User: The target is a Zn-dependent hydrolase of the beta-lactamase fold, from Eubacteriales.

Target sequence: MEIAWLGHSSFLIKDSRNRLILTDPFNDQVGYETYKGNANFVTISHSHFDHAYTDEVKGNPKIINTPGNYNFDDLNIIGVNSYHDKQLGAVRGKNIIFIIEVDGYRICHLGDLGYILSDEEVTALGAIDVLLVPVGGNFTINGVEAKKLCEKINSHLIIPMHYKTPLLSFPIDGVENFISAIKNGERLQNNTLKLESKLTENNNVKILTAN

Starting antibody Fv, with each chain numbered sequentially: VH: QVQLQQSDAELVKPGASVKISCKASGYTFTDYQMHWAKQKPEQGLEWIGYIIVINGKTKYNEKFKGKATLTADKSSSTAYMQLNSLTSEDSAVYFCKREPDGHWGQGTTLTVSS VL: DIQMTQSPASLSVSVGETVTITCRASENVDLFVAWYQQKQGKSPQLLVYATDILEDGVPSRFSGSGSGTQYSLKINSLQSEDFGSYYCQHFSRLPETFGGGTRLEIK

This is the structural model for those sequences.
Amino acid sequence: MEIAWLGHSSFLIKDSRNRLILTDPFNDQVGYETYKGNANFVTISHSHFDHAYTDEVKGNPKIINTPGNYNFDDLNIIGVNSYHDKQLGAVRGKNIIFIIEVDGYRICHLGDLGYILSDEEVTALGAIDVLLVPVGGNFTINGVEAKKLCEKINSHLIIPMHYKTPLLSFPIDGVENFISAIKNGERLQNNTLKLESKLTENNNVKILTAN
Amino acid sequence: QVQLQQSDAELVKPGASVKISCKASGYTFTDYQMHWAKQKPEQGLEWIGYIIVINGKTKYNEKFKGKATLTADKSSSTAYMQLNSLTSEDSAVYFCKREPDGHWGQGTTLTVSS
Amino acid sequence: DIQMTQSPASLSVSVGETVTITCRASENVDLFVAWYQQKQGKSPQLLVYATDILEDGVPSRFSGSGSGTQYSLKINSLQSEDFGSYYCQHFSRLPETFGGGTRLEIK
């Protein structure tokens, strides 16, 4: 299985059967190159243009933008309700947390989560192998809040997302506040992780470079 | 302290070209996008386009494609906007602005007169 | 292109009054609205970002609100330094566009 960071909150997950799962595709205002390739599935955490731009995606993908359990043979996608703010969605609306079960991994994409999940909400997610966590603040949890959430979830692998880079058009924090808070992180020179074996260590932070 | 210092006012003839500079200081120039806007009296503000300084990629408002060309020089921390084939409709104040947090240069007045 | 229709075009008020300036987008802009203040002969200055995020150093008497296509800037207890022009801007997609402006004048 491969996980590639396309920038912002968008990842391309390629499973062992060569199925392509695209998360939160963004439009050209965001600053990164928009995704113009194929996908079999697209998950959309919420309807904002920086997470829901499917116009250029090829392959007639199945769009998953509502909570629920979606089963596709040995691929399962679970959408869980959450909020884009600390006021139960009153300001910024709802957010869907997606758990993608594929190739024996549980991958959790938090979307634009605006608060630290309660213990009950964390328990409801189940065990998480790979956590894709927003760290940019302003529109989402910030680096310090994300560190606290990562410790509660206790995944094996953590990939920060939704943070300031030179390409991004939004006024959010860089990844440095998260790295400083969690005191962990390997910066990688590429956008892709290849996962071939069972993950056993906890809270390993990998910082990808978007193309 | 973030500062965007633009070049001086310009008086030019129709058909000429002009290059307006925007020198950045007080921050890491390559960490931000640089945007440009046009303001005419009584007509408000128009977004011209942006340049992503670190890689040189540009996007333009369709209205300004062919009129404006955006560049950046990393070594001098200076962004540039060239305006071509000038007409009286190009007479305006032009601003650079750092995105995303909206720091603006002081403006450069362009007067196109025969 | 998304048009931003700003109202009123001008407003004459006294110090101490509460002012509301509105901006209507021709399409949903998903909270991606900024507000600027521009004093005569100066460049615009950011007041509010993303609907309701106050820029550092901006007095708390300024506030933004809105959703979808309708957005507002409110100034409580207007001060003498608040007179000037105000602009909204959307940045939800390209091209970014500005409202027509509101000139706030002393009565």

The structures here are computed, so every effect on binding is a prediction rather than a measurement.

Assess whether heavy N55->D with heavy P100->S damages binding.

Advisor: It doesn't; predicted binding is stable. Heavy 55 only grazes target L167 either way. Serine gives up the packing of heavy P100, in CDR-H3, against target S169, F170 and P171, but heavy E99 gains a salt bridge to target K164, which may compensate. The starting design stays.

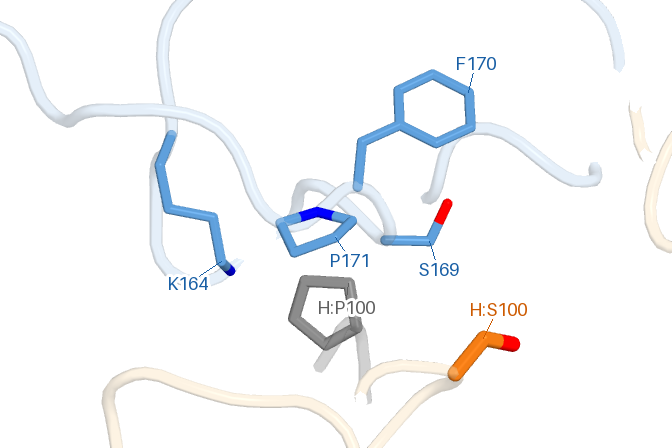
Heavy P100->S near target K164, S169, F170 and P171, with the old side chain gray, the new one orange and target residues blue. Each close-up shows one of several predicted models, with close polar atoms joined by dashes; only those that persist from model to model count as bonds in the text.

User: Would light S92->W make a stronger or a weaker candidate?

Advisor: Much weaker, the predictions suggest. Light S92, in CDR-L3, rests against target F49 and hydrogen-bonds through its backbone to target N27. The mutant has no reliable modelled placement, so I can only infer that a bulky, rigid ring crowds this spot. Serine stays.

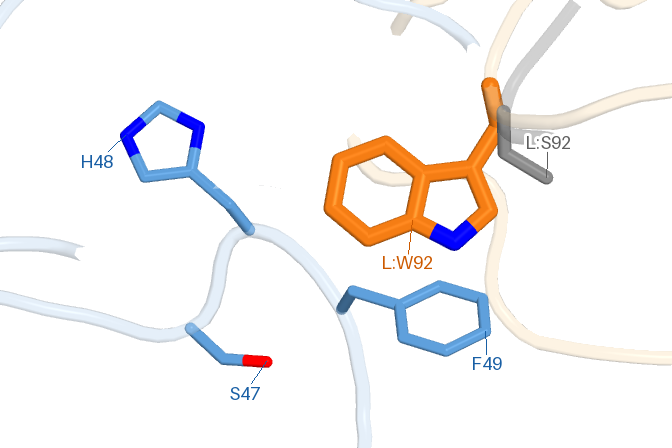
Light S92->W beside target S47, H48 and F49.

User: Is complex formation favoured or disfavoured by heavy Q33->A, light V29->K and light E96->Q together?

Advisor: Strongly disfavoured, as modelled. Heavy Q33 hydrogen-bonds to the backbone of target L167 and lies against target S169, while light V29 has no steady contact and light E96 only brushes target Q29. Alanine cannot make that side-chain bond, a plausible cause, but the mutant's binding geometry is uncertain and no swap is isolated. None is kept.

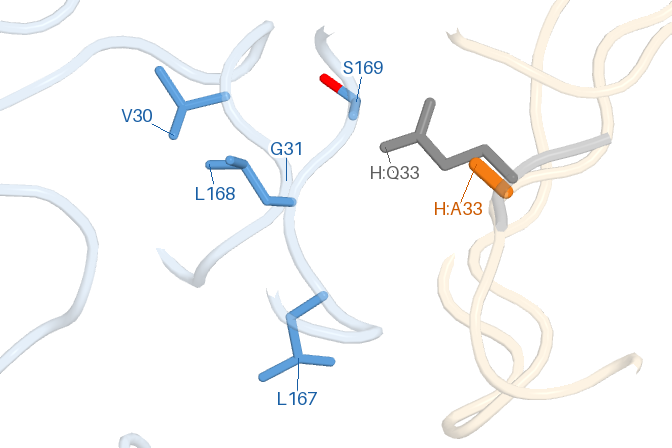
Heavy Q33->A near target L167, L168 and S169.

User: I'm deciding whether to order light S92->D. Does it bind better or worse than the best design so far?

Advisor: Far worse; predicted binding drops sharply. No dependable arrangement emerges to show what becomes of serine's contacts with target N27 and F49. Aspartate holds a charge close to the backbone, where it may be hard to accommodate beside an aromatic ring. It is dropped.

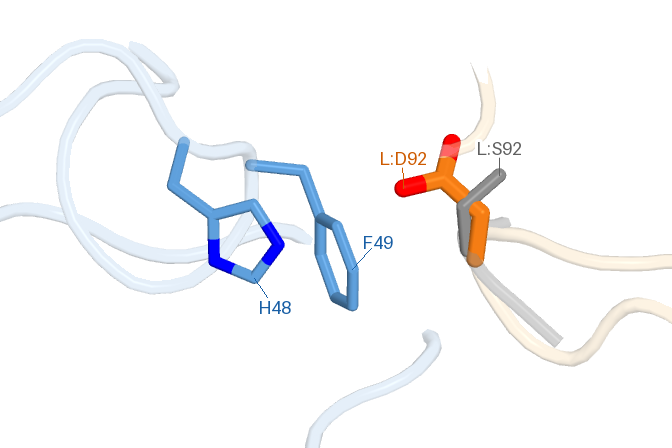
Light S92->D beside target H48 and F49.

User: Tell me if heavy Y32->I compromises binding.

Advisor: Yes, predicted binding is compromised. Heavy Y32, in CDR-H1, lies against target K164. An aromatic face suits a lysine's long side chain, and branched isoleucine may be a poor substitute, though this mutant cannot be placed with confidence. Tyrosine stays.

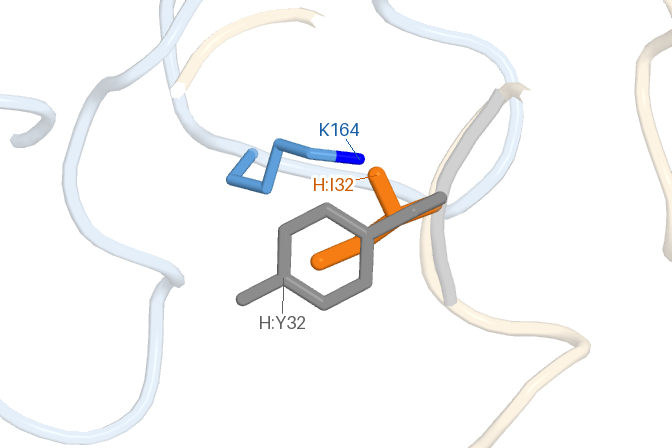
Heavy Y32->I next to target K164.

User: Assess whether combining heavy K59->N, heavy P100->L and light E96->Q damages binding.

Advisor: It doesn't; predicted binding improves. Light 96 goes from brushing target Q29 to packing and hydrogen-bonding with it, as suits a pair of amides. Heavy L100 keeps only target P171 of proline's partners, and heavy 59 loses a faint touch on target D28. The salt bridge from heavy E99 to target K164 appears again, while light F32 leaves target F49 and F170. The new bonds may outweigh the lost packing, but no one swap can take the credit. This becomes the best design so far.

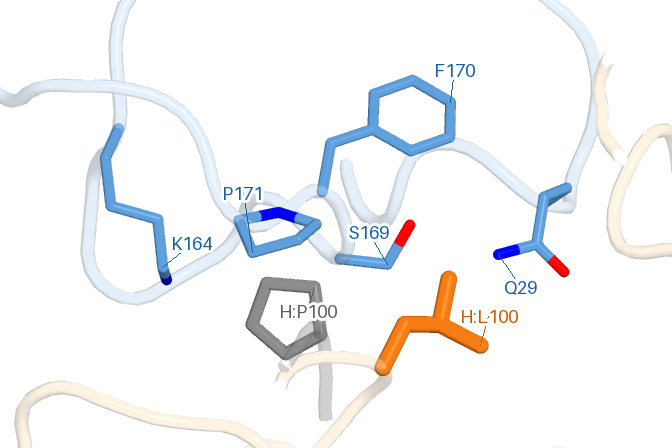
Heavy P100->L among target Q29, K164, S169, F170 and P171.

User: Would light Y49->V with light L94->Y be a stronger or a weaker candidate?

Advisor: Weaker, by prediction. At light 49, a framework position, valine still reaches target P171 but loses tyrosine's contact with target F139. Light Y94 keeps target Q29 and adds a hydrogen bond to target S169, but gives up leucine's packing and backbone bond with target D28. Light Q96 also loses its bond to target Q29, and light F32 its contact with target H48. Either swap could be responsible, and neither is kept.

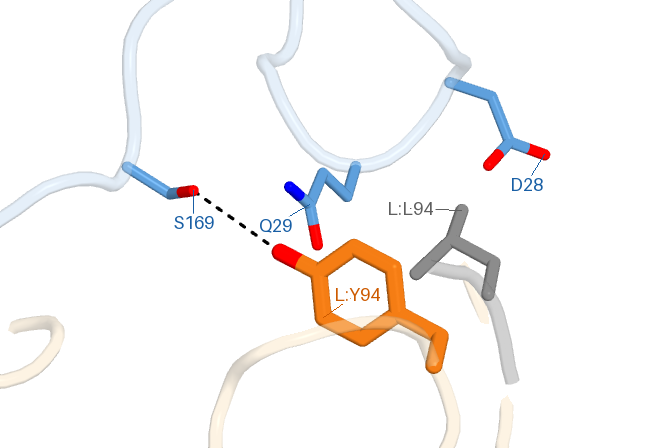
Light L94->Y near target D28, Q29 and S169.

User: Is complex formation favoured or disfavoured by heavy N55->V?

Advisor: Disfavoured, in the prediction. Only a marginal touch on target L167 disappears, so the contacts don't explain it. Since aspartate seemed tolerated in an earlier pair of swaps, CDR-H2 may prefer a small polar residue here. Asparagine stays.

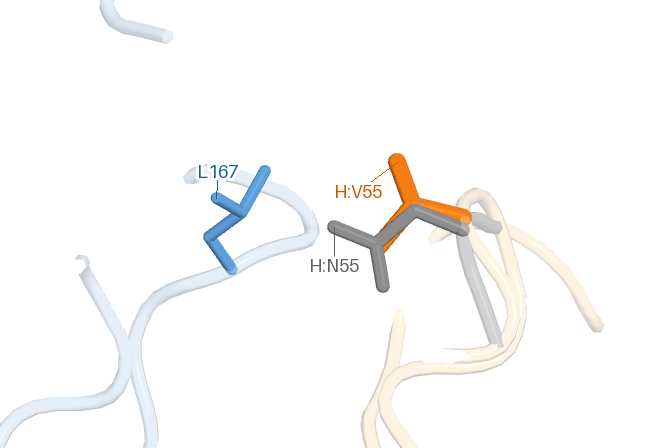
Heavy N55->V near target L167.

User: I'm weighing an order for heavy Y50->R. Does it bind better or worse than the best design so far?

Advisor: Better; binding is expected to improve. In the design it is made from, heavy Y50 only skims target D28 and G31. Arginine hydrogen-bonds to the backbone of target D28 and Q29, and light F32 regains target F49. A long side chain with several hydrogen-bond donors suits backbone carbonyls, and its positive charge probably suits this acidic stretch. The gain belongs to this single swap, which is carried forward.

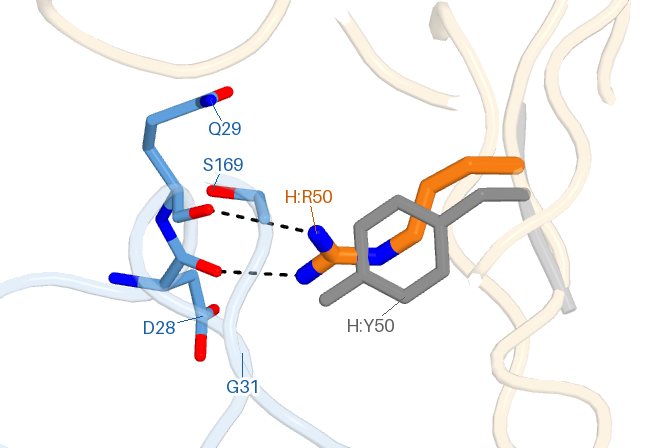
Heavy Y50->R near target D28, Q29, G31 and S169.

User: Tell me if the combination of light L31->M, light F32->W and light S92->E compromises binding.

Advisor: No, predicted binding is intact, at about the same level. Light W32 keeps target F49 and trades target H48 for F139 and F170. Light M31 loosens leucine's contact with target R92, light F91 leaves target F170, and heavy R50 loses its bond to target Q29, so gains and losses may cancel. Light E92 preserves both of serine's contacts. Perhaps its longer, flexible side chain carries the charge clear where aspartate's could not, though the other swaps may help. The best design so far is unchanged.

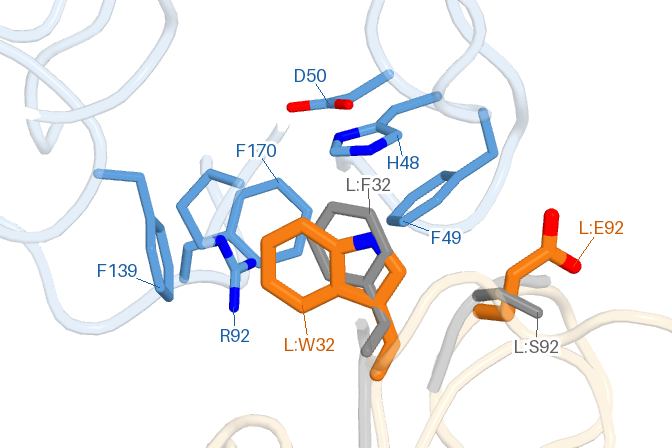
Light F32->W and light S92->E near target H48, F49, F139 and F170.

User: Assess whether light L94->S damages binding.

Advisor: It does; predicted binding suffers badly. Light L94 sits against target D28 and Q29, which serine scarcely reaches, and heavy R50 loses its bond to the Q29 backbone. Even polar residues offer carbon surfaces to pack against, and leucine seems the right size and shape to cover these. It stays.

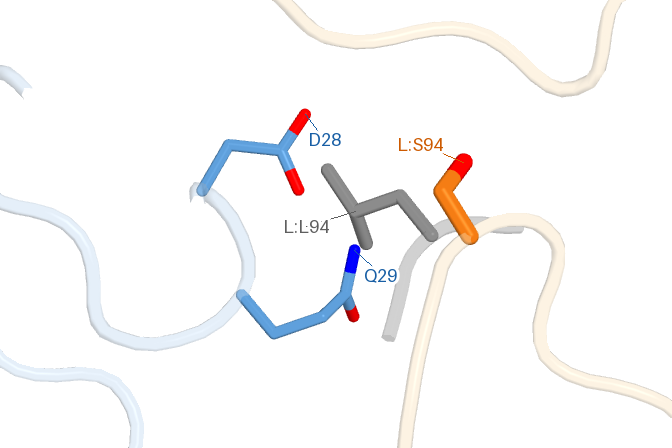
Light L94->S beside target D28 and Q29.

User: Would a mutant with heavy E99->W, heavy L100->P and light D30->N be a stronger or a weaker candidate?

Advisor: A much weaker one, as computed. Heavy W99 keeps contact with target S169 and bonds to its backbone, but forfeits the salt bridge to target K164. Proline restores packing on target S169, F170 and P171, which heavy L100 by now only grazes, and light 30 stays against target H48. Heavy Q33 and R50 also gain bonds to target S169. The lost charge pair may outweigh all these additions, though it is not isolated. The mutant is set aside.

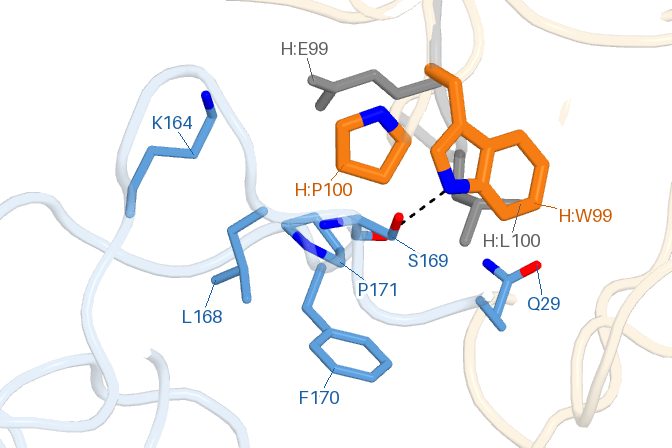
Heavy L100->P and heavy E99->W near target K164, S169, F170 and P171.

User: Is complex formation favoured or disfavoured by heavy D31->V with heavy R50->N?

Advisor: Heavily disfavoured, the modelling says. Heavy 31 keeps its bond to target K164, which runs through its own backbone. Heavy N50 appears too short to reach target D28 and Q29, and heavy I52 comes off target G31. Losing arginine is the likelier cause, given its earlier gain, though removing an acid near target K164 could contribute. Neither swap is kept.

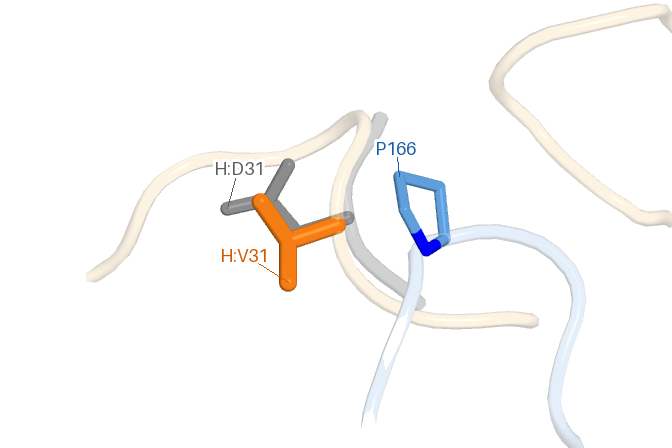
Heavy D31->V near target P166.

User: Before I order light I53->T with light E55->A, does it bind better or worse than the best design so far?

Advisor: Better; modelled binding improves. Light I53, in CDR-L2, contacts target N138 and F139, whereas threonine only brushes target R92 and F139. Light 55 has no steady contact before or after, so the contacts don't account for the gain. A more polar edge or the removal of a charge might help, but the two can't be separated. Both swaps are carried forward.

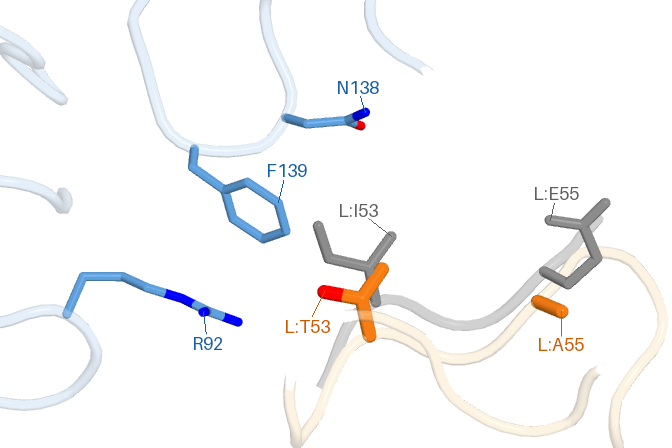
Light I53->T and light E55->A near target R92, N138 and F139.

User: Tell me if heavy Y32->G with light D30->V compromises binding.

Advisor: Yes, severely, according to the prediction. Glycine loses the packing on target K164 and only grazes target P166, while light V30 keeps aspartate's contacts with target H48 and F49. Heavy R50 loses its bond to target Q29, and light A50 its backbone bond to target R92. New contacts elsewhere, including a salt bridge from heavy K57 to target D28, don't make up for it. The missing ring is my main suspect, since isoleucine alone also hurt there. Both swaps are dropped.

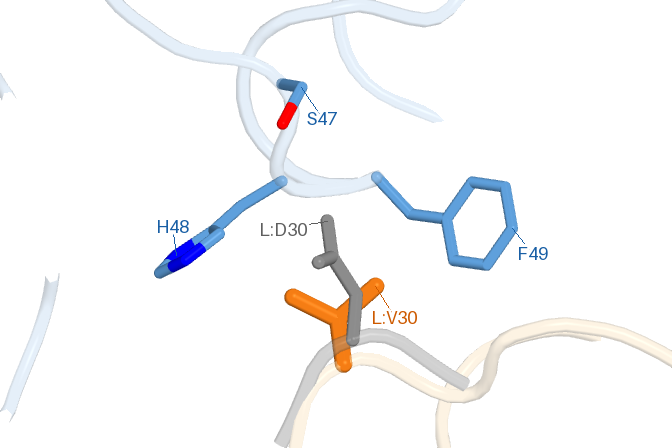
Light D30->V beside target S47, H48 and F49.

User: Assess whether heavy I52->W with light Y49->I damages binding.

Advisor: It does; predicted binding falls steeply. Heavy W52 keeps isoleucine's contacts with target G31 and L167 and adds a bond to the L167 backbone. Light I49, like valine before it, holds target P171 but loses F139. Other hydrogen bonds form, but light L94 slips off target D28 and heavy E99 off target S169. Tryptophan's bulk may shift the interface, or the lost tyrosine may be the cost. Neither is kept.

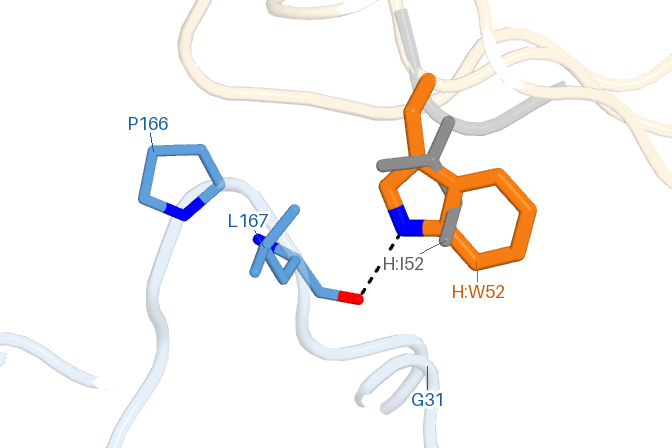
Heavy I52->W near target G31, P166 and L167.

User: Which design comes out best overall?

Advisor: The one carrying heavy Y50->R, K59->N and P100->L with light I53->T, E55->A and E96->Q. It is predicted to bind far better than the start, with a confidently modelled interface.

Its sequence is: VH: QVQLQQSDAELVKPGASVKISCKASGYTFTDYQMHWAKQKPEQGLEWIGRIIVINGKTNYNEKFKGKATLTADKSSSTAYMQLNSLTSEDSAVYFCKRELDGHWGQGTTLTVSS VL: DIQMTQSPASLSVSVGETVTITCRASENVDLFVAWYQQKQGKSPQLLVYATDTLADGVPSRFSGSGSGTQYSLKINSLQSEDFGSYYCQHFSRLPQTFGGGTRLEIK

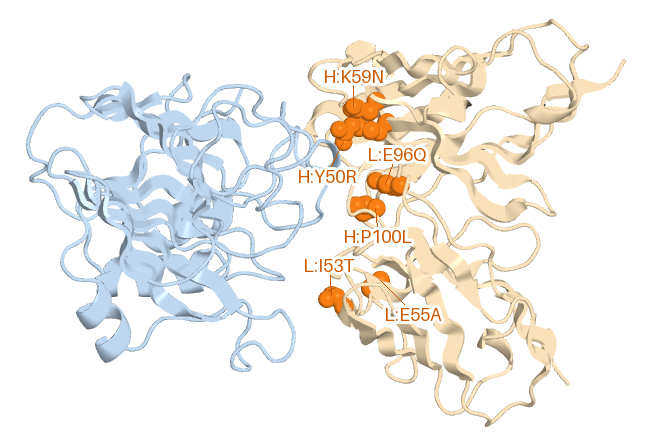
The whole final complex, with the target pale blue, the binder pale orange and the side chains that differ from the start as orange spheres.

User: What does this target want from a binder?

Advisor: At target D28 and Q29, the predictions favour a long hydrogen-bond donor, arginine, at heavy 50 and a medium hydrophobic side chain, leucine, at light 94. At target K164, they favour an aromatic ring at heavy 32. Single swaps support these three, along with serine at light 92 against target F49 and a small polar residue at heavy 55.

Combined swaps point more tentatively to an acid at heavy 99 for target K164, amides at heavy 33 and light 96 for the target L167 backbone and Q29, and tyrosine at light 49 spanning target F139 and P171. Salt bridges from heavy K57 to target E33 and from light D52 to target R92 are present in both the starting and final models, but untested.

The predictions argue against shortening heavy 50 or light 94, removing the ring at heavy 32 or light 49, and placing tryptophan or aspartate at light 92. They also give little reason to trade an established contact for extra hydrogen bonds to target S169, since every mutant that gains one is predicted to bind worse.